Nanobody design against a HicB family antitoxin

The target is a HicB family antitoxin from a type II toxin-antitoxin system of an Anaerolineae bacterium, possibly just one domain of the protein.

Target sequence: MNNNPQHDLAYYLTLPYTIEVIADEDGGWFVHIPLLEGCMSQGDTWEEVLEMINDAKEGWLWVALKYGHIIPEPSVIEMQALQVE

Starting nanobody: EVQLQASGGGFVQPGGSLRLSCAASGSTFSKYSIGWFRQAPGKEREFVSAILRSSSDISYYADSVKGRFTISRDNSKNTVYLQMNSLRAEDTATYYCAPLSSGSYSDDYDYWGQGTQVTVSS

Predicted complex (target, then binder):
């Protein structure tokens, strides 16, 4: 019997993780996923930075699954805060 | 492309302080947001702190270092600093600095460089 509950990568990729976006005063964007500590990226265009944060998210999750780390999941409160602003 | 070199590591007793430097060479420093990461023996690399490329004071910290570490940058010297206070044995690691990019989850040592060793021991 599996004593360590598991979800696969596909499961976590469906979860609505908050992405915090900050416009850089010199142009471009900084993005990070606060719940996934260290999952962040930066780019000069929207298309570039969105692509990079999605890649970083997948990489972060893959490493966590590979090493058996606990992966935090979004809460209802975090989801409601995103939808406000 | 920017090349970053971490330095300033050393031996320190618990409760002590140390300041790490991350210096840019051969590239435009102000183009990059910079992150500090660390890796202890037998563990994977983990996020420590990041500072945005803007002149703002926007910075981020892992929960394990909040209140003890302070990241800052000096654009006139093309350098980012990590001031580490109230050091603990669990802060012992090789510390790396890197531009914030999708490469943060790479095992490629060319991306991460050599790092600087911090050892906290009584």

The target's site spans strand residues such as Asp24, Phe30, Met40 and Gln42, loop residues such as Glu25, Gly38 and Asp44, and a helical patch around Trp60. Numbering is sequential along each chain and follows no antibody scheme.

All structures and binding outcomes here are computed, and none is measured. Each round makes swaps in the nanobody and is compared with the reference, the best design so far.

1. What do p.Ser54Thr and p.Ser55Phe do in CDR2? Predicted affinity is lower, so the starting design remains the reference. Ser54 lay against target Glu25, whereas threonine only grazes target Ile22. Phenylalanine rests on Glu25 but cannot supply the hydrogen bond that Ser55 made to it. Losing that polar partner may matter, though the swaps are not separated.

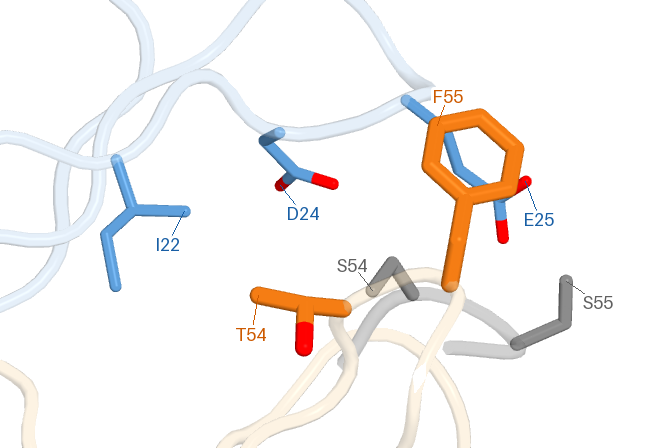
The swaps p.Ser54Thr and p.Ser55Phe near target Ile22, Asp24 and Glu25, with old side chains gray, new ones orange and target residues blue. These views use one predicted model apiece and draw its polar contacts as dashes; the text goes by what most predictions agree on, which may be fewer bonds.

2. How does CDR2 respond to p.Leu52Phe with p.Arg53Ser? The pair comes out behind in the prediction and is dropped. In the reference, Leu52 touches target Phe30, and Arg53 forms salt bridges with target Asp24 and Asp44. Serine cannot pair charges that way, but the variant has no reliable pose, so its contacts are unknown.

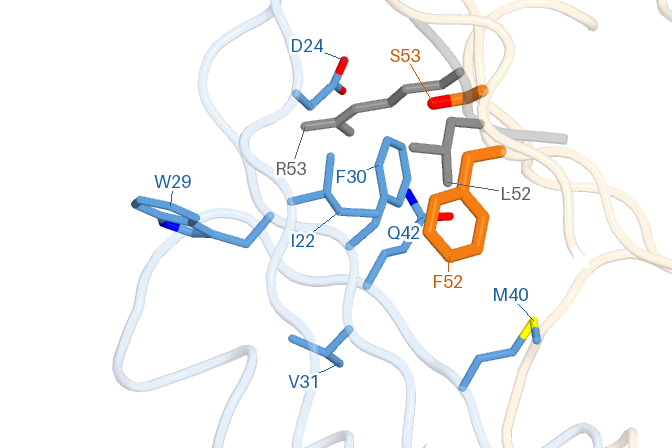
The swaps p.Leu52Phe and p.Arg53Ser near target Asp24, Phe30 and Gln42.

3. What follows from p.Tyr32His in CDR1 with p.Arg53Tyr? Predicted affinity decreases sharply, and neither is kept. Tyr32 only brushed target Gln42, while Arg53 engaged the target's aspartates. Removing its positive charge is a plausible cause, although the model cannot place this variant with confidence.

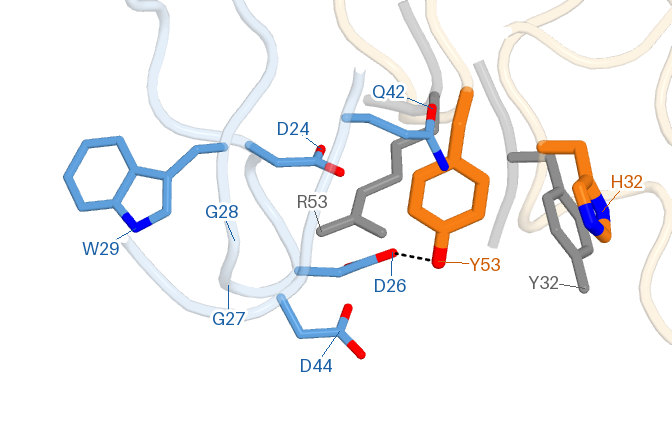
The swaps p.Tyr32His and p.Arg53Tyr near target Asp24, Gln42 and Asp44.

4. How does p.Leu52Phe fare alongside p.Tyr105Ile in CDR3? The combination is predicted to destabilize the complex and is set aside. Tyr105 lay against target Ala56, Gly59 and Trp60 and hydrogen bonded to the backbone of target Gly38 and Cys39. Isoleucine has neither ring nor hydroxyl, but the pose is too uncertain to show which swap matters.

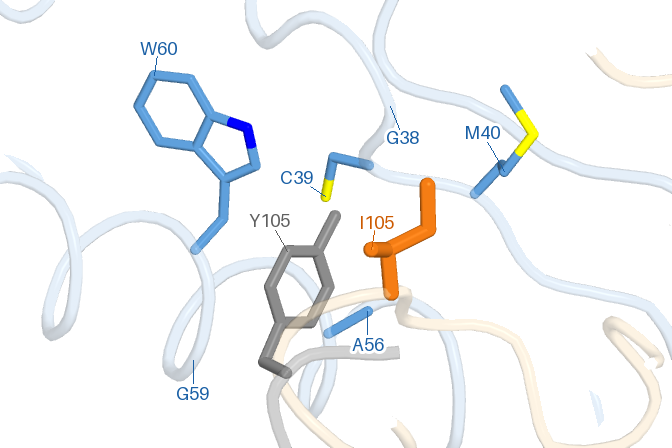
The swap p.Tyr105Ile, laid onto the earlier design's pose, near target Gly38, Cys39 and Trp60.

5. What happens with p.Ser54Asn and p.Ser104Leu? Predicted affinity increases, and this variant becomes the reference. Binder position 54 trades contact with target Glu25 for a hydrogen bond to target Asp26. In CDR3, Ser104 had no lasting partner, and leucine just reaches target Met40. Either the polar bond or the added hydrophobic surface could be responsible.

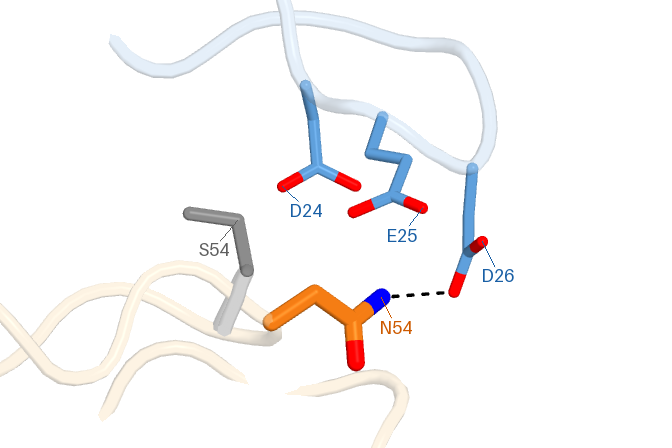
The swap p.Ser54Asn near target Asp24, Glu25 and Asp26.

6. What does p.Leu52Arg do on its own? It is predicted to stabilize the complex and joins the reference. Arginine keeps leucine's contact with target Phe30, and adds packing on Ile22, a hydrogen bond to the Ala23 backbone and a salt bridge with Asp24. Its long stem and charged tip appear to suit a surface where hydrophobic and acidic groups adjoin. Binder Arg53 also moves its hydrogen bond from the backbone of target Gly27 to that of Gly43.

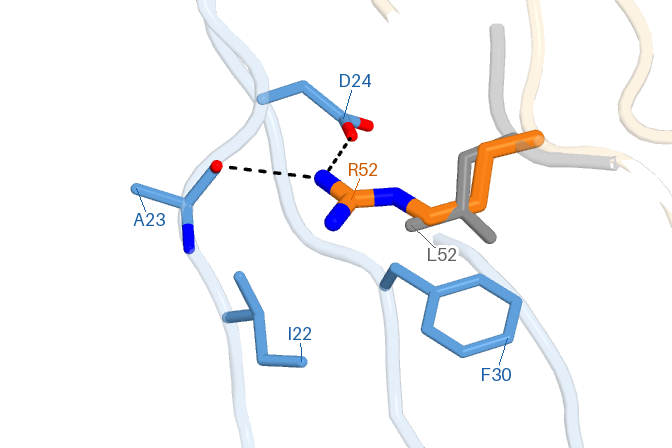
The swap p.Leu52Arg near target Ile22, Ala23, Asp24 and Phe30.

7. What is the effect of p.Tyr32Ala with p.Arg52Lys? The variant is inferior by the score, leaving the reference unchanged. Lysine retains the packing and the salt bridge with target Asp24 but misses the Ala23 backbone, so arginine's broader hydrogen bonding tip may count. Alanine, like Tyr32, only skims target Gln42, yet removing the ring could also contribute.

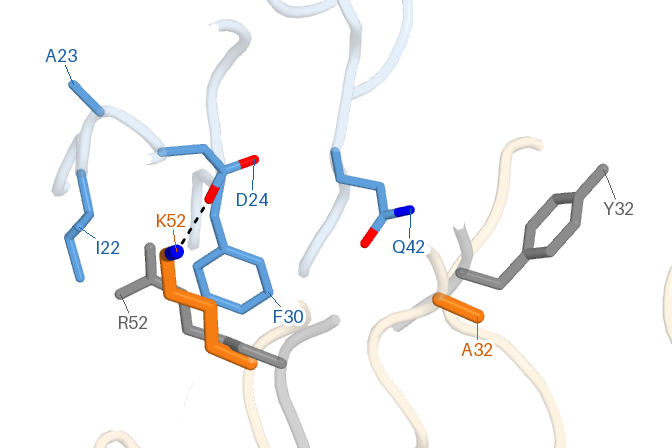
The swaps p.Tyr32Ala and p.Arg52Lys near target Ala23, Asp24, Phe30 and Gln42.

8. Where does p.Arg53Gln leave the design? It comes out far behind in the prediction and is discarded. Glutamine still touches target Asp24, but the salt bridges to Asp24 and Asp44, the Gln42 packing and the Gly43 backbone bond all disappear. New contacts elsewhere do not compensate, suggesting that polarity without charge is insufficient here.

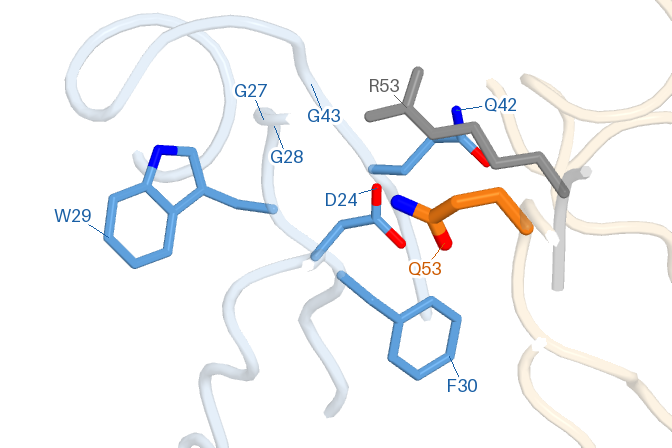
The swap p.Arg53Gln near target Asp24, Gln42 and Gly43.

9. What comes of p.Ser56Pro with p.Ser101Thr? Predicted affinity is about the same, and the reference stays. Neither serine nor proline at binder position 56 holds a steady contact. In CDR3, Ser101 had none either, and threonine only brushes target Ser41 and Met52. Both positions seem peripheral.

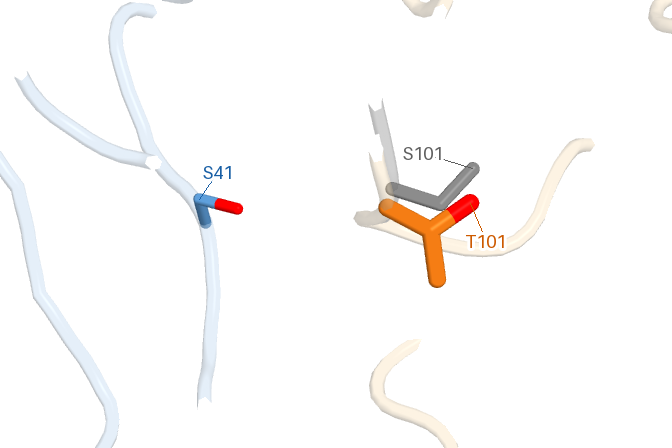
The swap p.Ser101Thr near target Ser41.

10. How does p.Arg53Met compare? Predicted affinity is much lower, so arginine stays. Methionine is long and flexible enough to keep the packing on target Gln42, but it loses the salt bridges and the Gly43 backbone bond. Length alone apparently cannot replace a positive charge beside target Asp24 and Asp44.

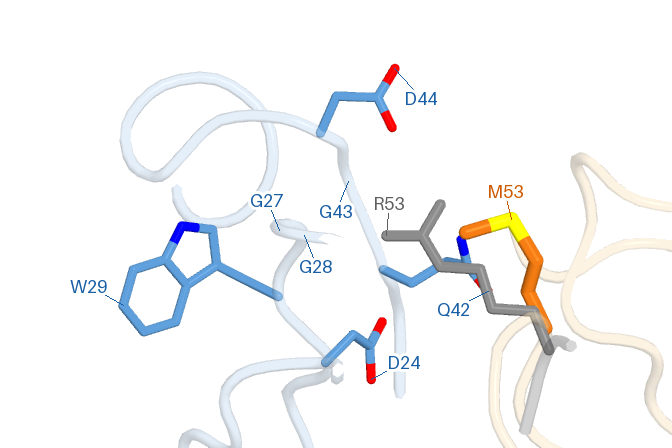
The swap p.Arg53Met near target Asp24, Gln42 and Asp44.

11. What results from p.Asn54Ser with p.Ser101Thr? This pair comes out ahead in the prediction and becomes the reference. Asn54 no longer had a steady partner, whereas the restored serine nestles against target Asp24 and hydrogen bonds to the Glu25 backbone. Binder Ser55 regains its bond to Glu25, and Thr101 grazes target Ser41. Serine may fit better now that Arg52 is present, but neither swap is tested alone.

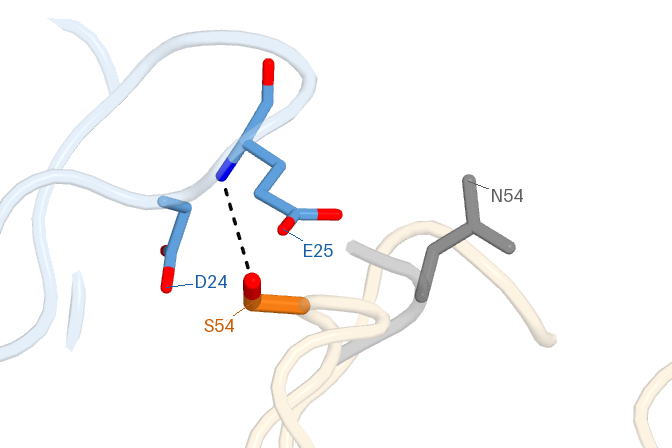
The swap p.Asn54Ser near target Asp24 and Glu25, with the old binder laid onto the new pose.

12. What does p.Tyr105Gly do to CDR3? Predicted affinity decreases, and tyrosine is retained. Its ring covered target Ala56, Gly59 and Trp60, and it hydrogen bonded to the Gly38 backbone. Glycine keeps only a faint touch on Gly59, which probably leaves this helical patch uncovered.

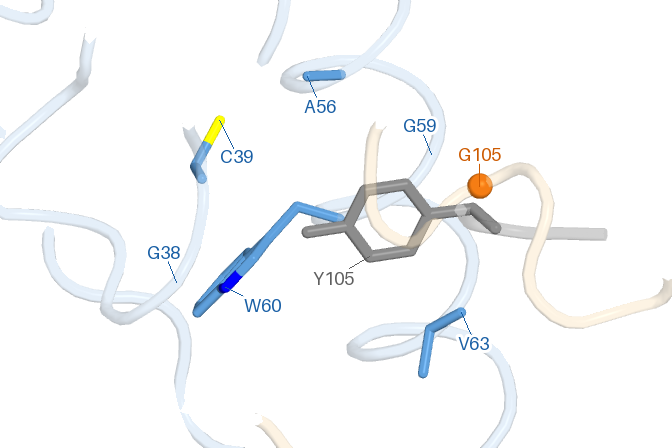
The swap p.Tyr105Gly near target Gly38, Ala56, Gly59 and Trp60.

13. How is p.Arg52Phe received? It is predicted to destabilize the complex greatly and is not carried forward. Phenylalanine still meets target Phe30 but gives up Ile22, the Ala23 backbone bond and the Asp24 salt bridge. Binder Ser54 also loses its bond to target Glu25. A ring seems to serve only the hydrophobic part of this spot.

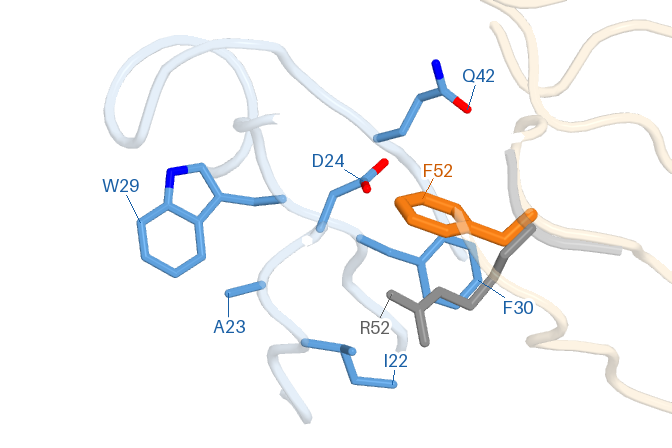
The swap p.Arg52Phe near target Ile22, Ala23, Asp24 and Phe30.

14. What about p.Ser33Asp in CDR1 with p.Leu104Val? The variant is far inferior by the score, and the reference holds. Ser33 touched target Phe30 and hydrogen bonded to Gln42 through both backbone and side chain. Aspartate keeps the backbone bond but brings negative charge close to target Asp24, and binder Arg53 loses its hold on Gln42 and Gly43. Repulsion is a likely factor, though valine also loses leucine's light touch on target Met40.

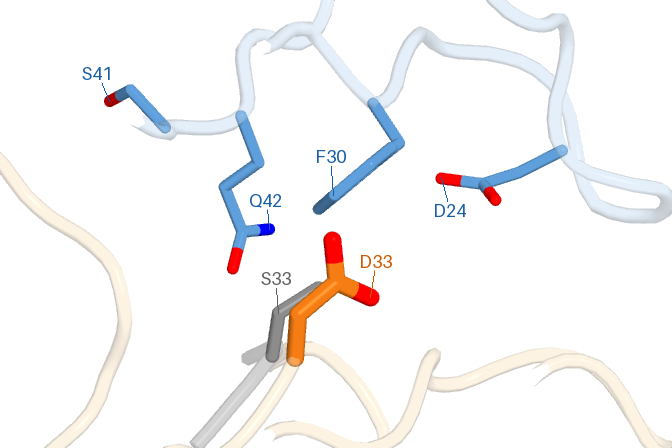
The swap p.Ser33Asp near target Asp24, Phe30 and Gln42.

15. What changes with p.Ser55Asn and p.Leu100Ile? Predicted affinity is lower, so both are dropped. Asparagine scarcely reaches target Glu25, to which Ser55 was hydrogen bonded. In CDR3, isoleucine keeps leucine's packing on target Met40 and adds Ser41. The missing bond may contribute, but this pair cannot establish that.

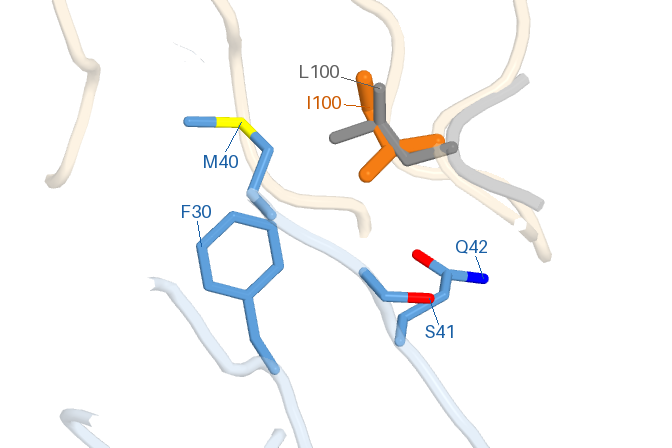
The swap p.Leu100Ile near target Phe30, Met40 and Ser41.

16. What is the result of p.Arg53Gly? Predicted affinity decreases steeply, and the reference is unchanged. With no side chain, the position loses steady contact with the target, including Asp24 and Asp44. Binder Arg52 also loses its bond to target Ala23, so Arg53 may help hold its neighbor in place.

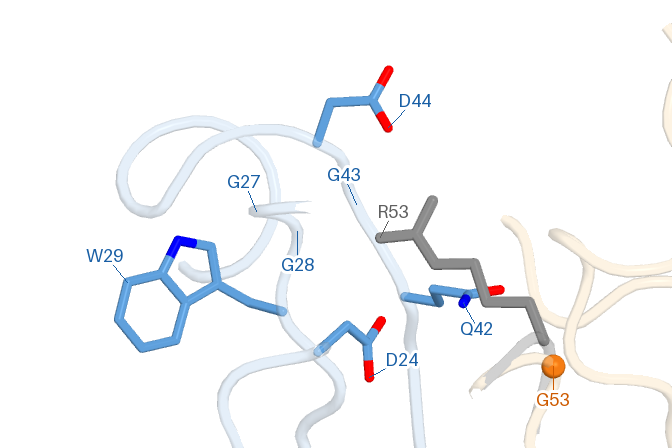
The swap p.Arg53Gly near target Asp24, Gln42 and Asp44.

17. How do p.Tyr32Gly and p.Ser55Leu perform together? They come out well behind in the prediction and are discarded. Leucine cannot replace serine's hydrogen bond to target Glu25 and finds no lasting partner. Glycine still skims target Gln42, but binder Ser33 slips from Phe30 and Arg53 loses its Gly43 bond. Tyr32 may support the loops, although its role is not isolated.

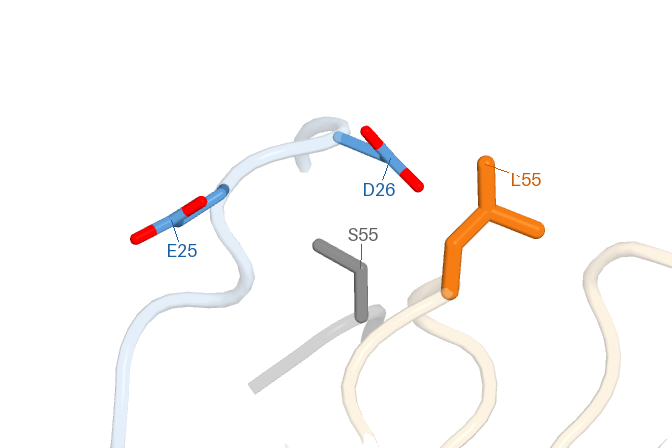
The swap p.Ser55Leu near target Glu25 and Asp26.

18. What does p.Leu100Ile do alone? It is inferior by the score, so leucine stays. Isoleucine again adds target Ser41 to the Met40 contact, while binder Tyr105 loses its bond to the target Gly38 backbone. Branching nearer the backbone may shift CDR3, but the local contacts do not explain the decline.

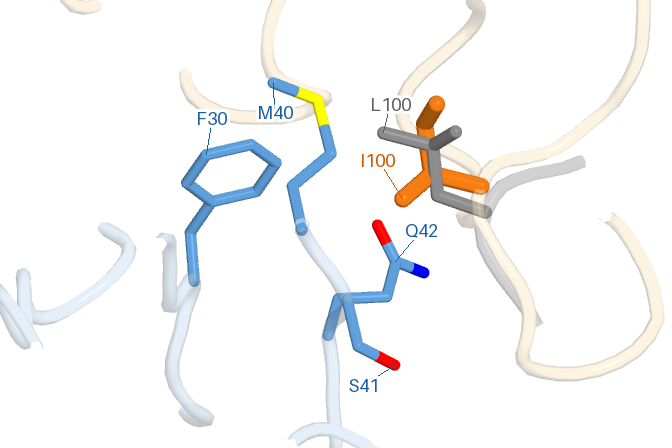
The swap p.Leu100Ile near target Met40, Ser41 and Gln42.

The best design overall is the reference from round 11, which differs from the start by p.Leu52Arg, p.Ser101Thr and p.Ser104Leu. It comes out far ahead of the start in the prediction, with a confidently modelled interface.

Final nanobody: EVQLQASGGGFVQPGGSLRLSCAASGSTFSKYSIGWFRQAPGKEREFVSAIRRSSSDISYYADSVKGRFTISRDNSKNTVYLQMNSLRAEDTATYYCAPLTSGLYSDDYDYWGQGTQVTVSS

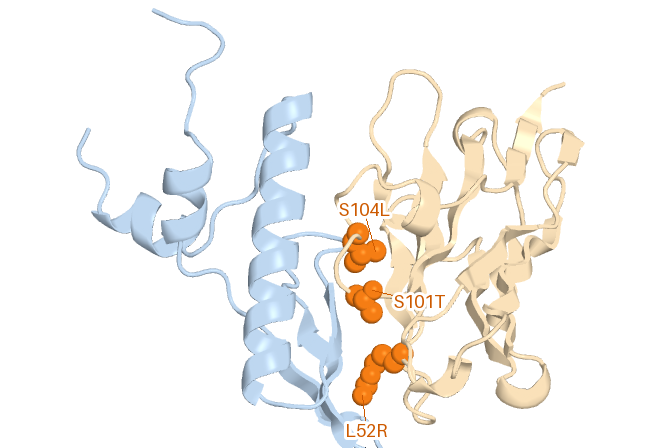
The whole final complex, with the target pale blue, the binder pale orange and side chains that differ from the start as orange spheres.

The predictions favor arginine at binder positions 52 and 53. Arg52 spans target Ile22, Phe30 and Asp24 and bonds to the Ala23 backbone, while Arg53 pairs with target Asp24 and Asp44. Around them, small polar side chains are favored, on less direct evidence: binder Ser33 against target Gln42, and Ser54 and Ser55 against target Glu25.

In CDR3, the predictions favor leucine at 100 on target Met40 and tyrosine at 105 over the helical patch. The separate contributions of binder Thr101 and Leu104 remain unresolved. The framework also carries part of the modelled interface, though no round varies it: binder Glu44 meets target Tyr67 and His69, Phe47 meets Met40, and Tyr60 meets Phe30 and His32.

The predictions most clearly disfavor uncharged residues at binder positions 52 and 53, followed by glycine at 105 and isoleucine at 100. Paired swaps also caution against an acid at 33, larger side chains at 55 and removing the ring at 32.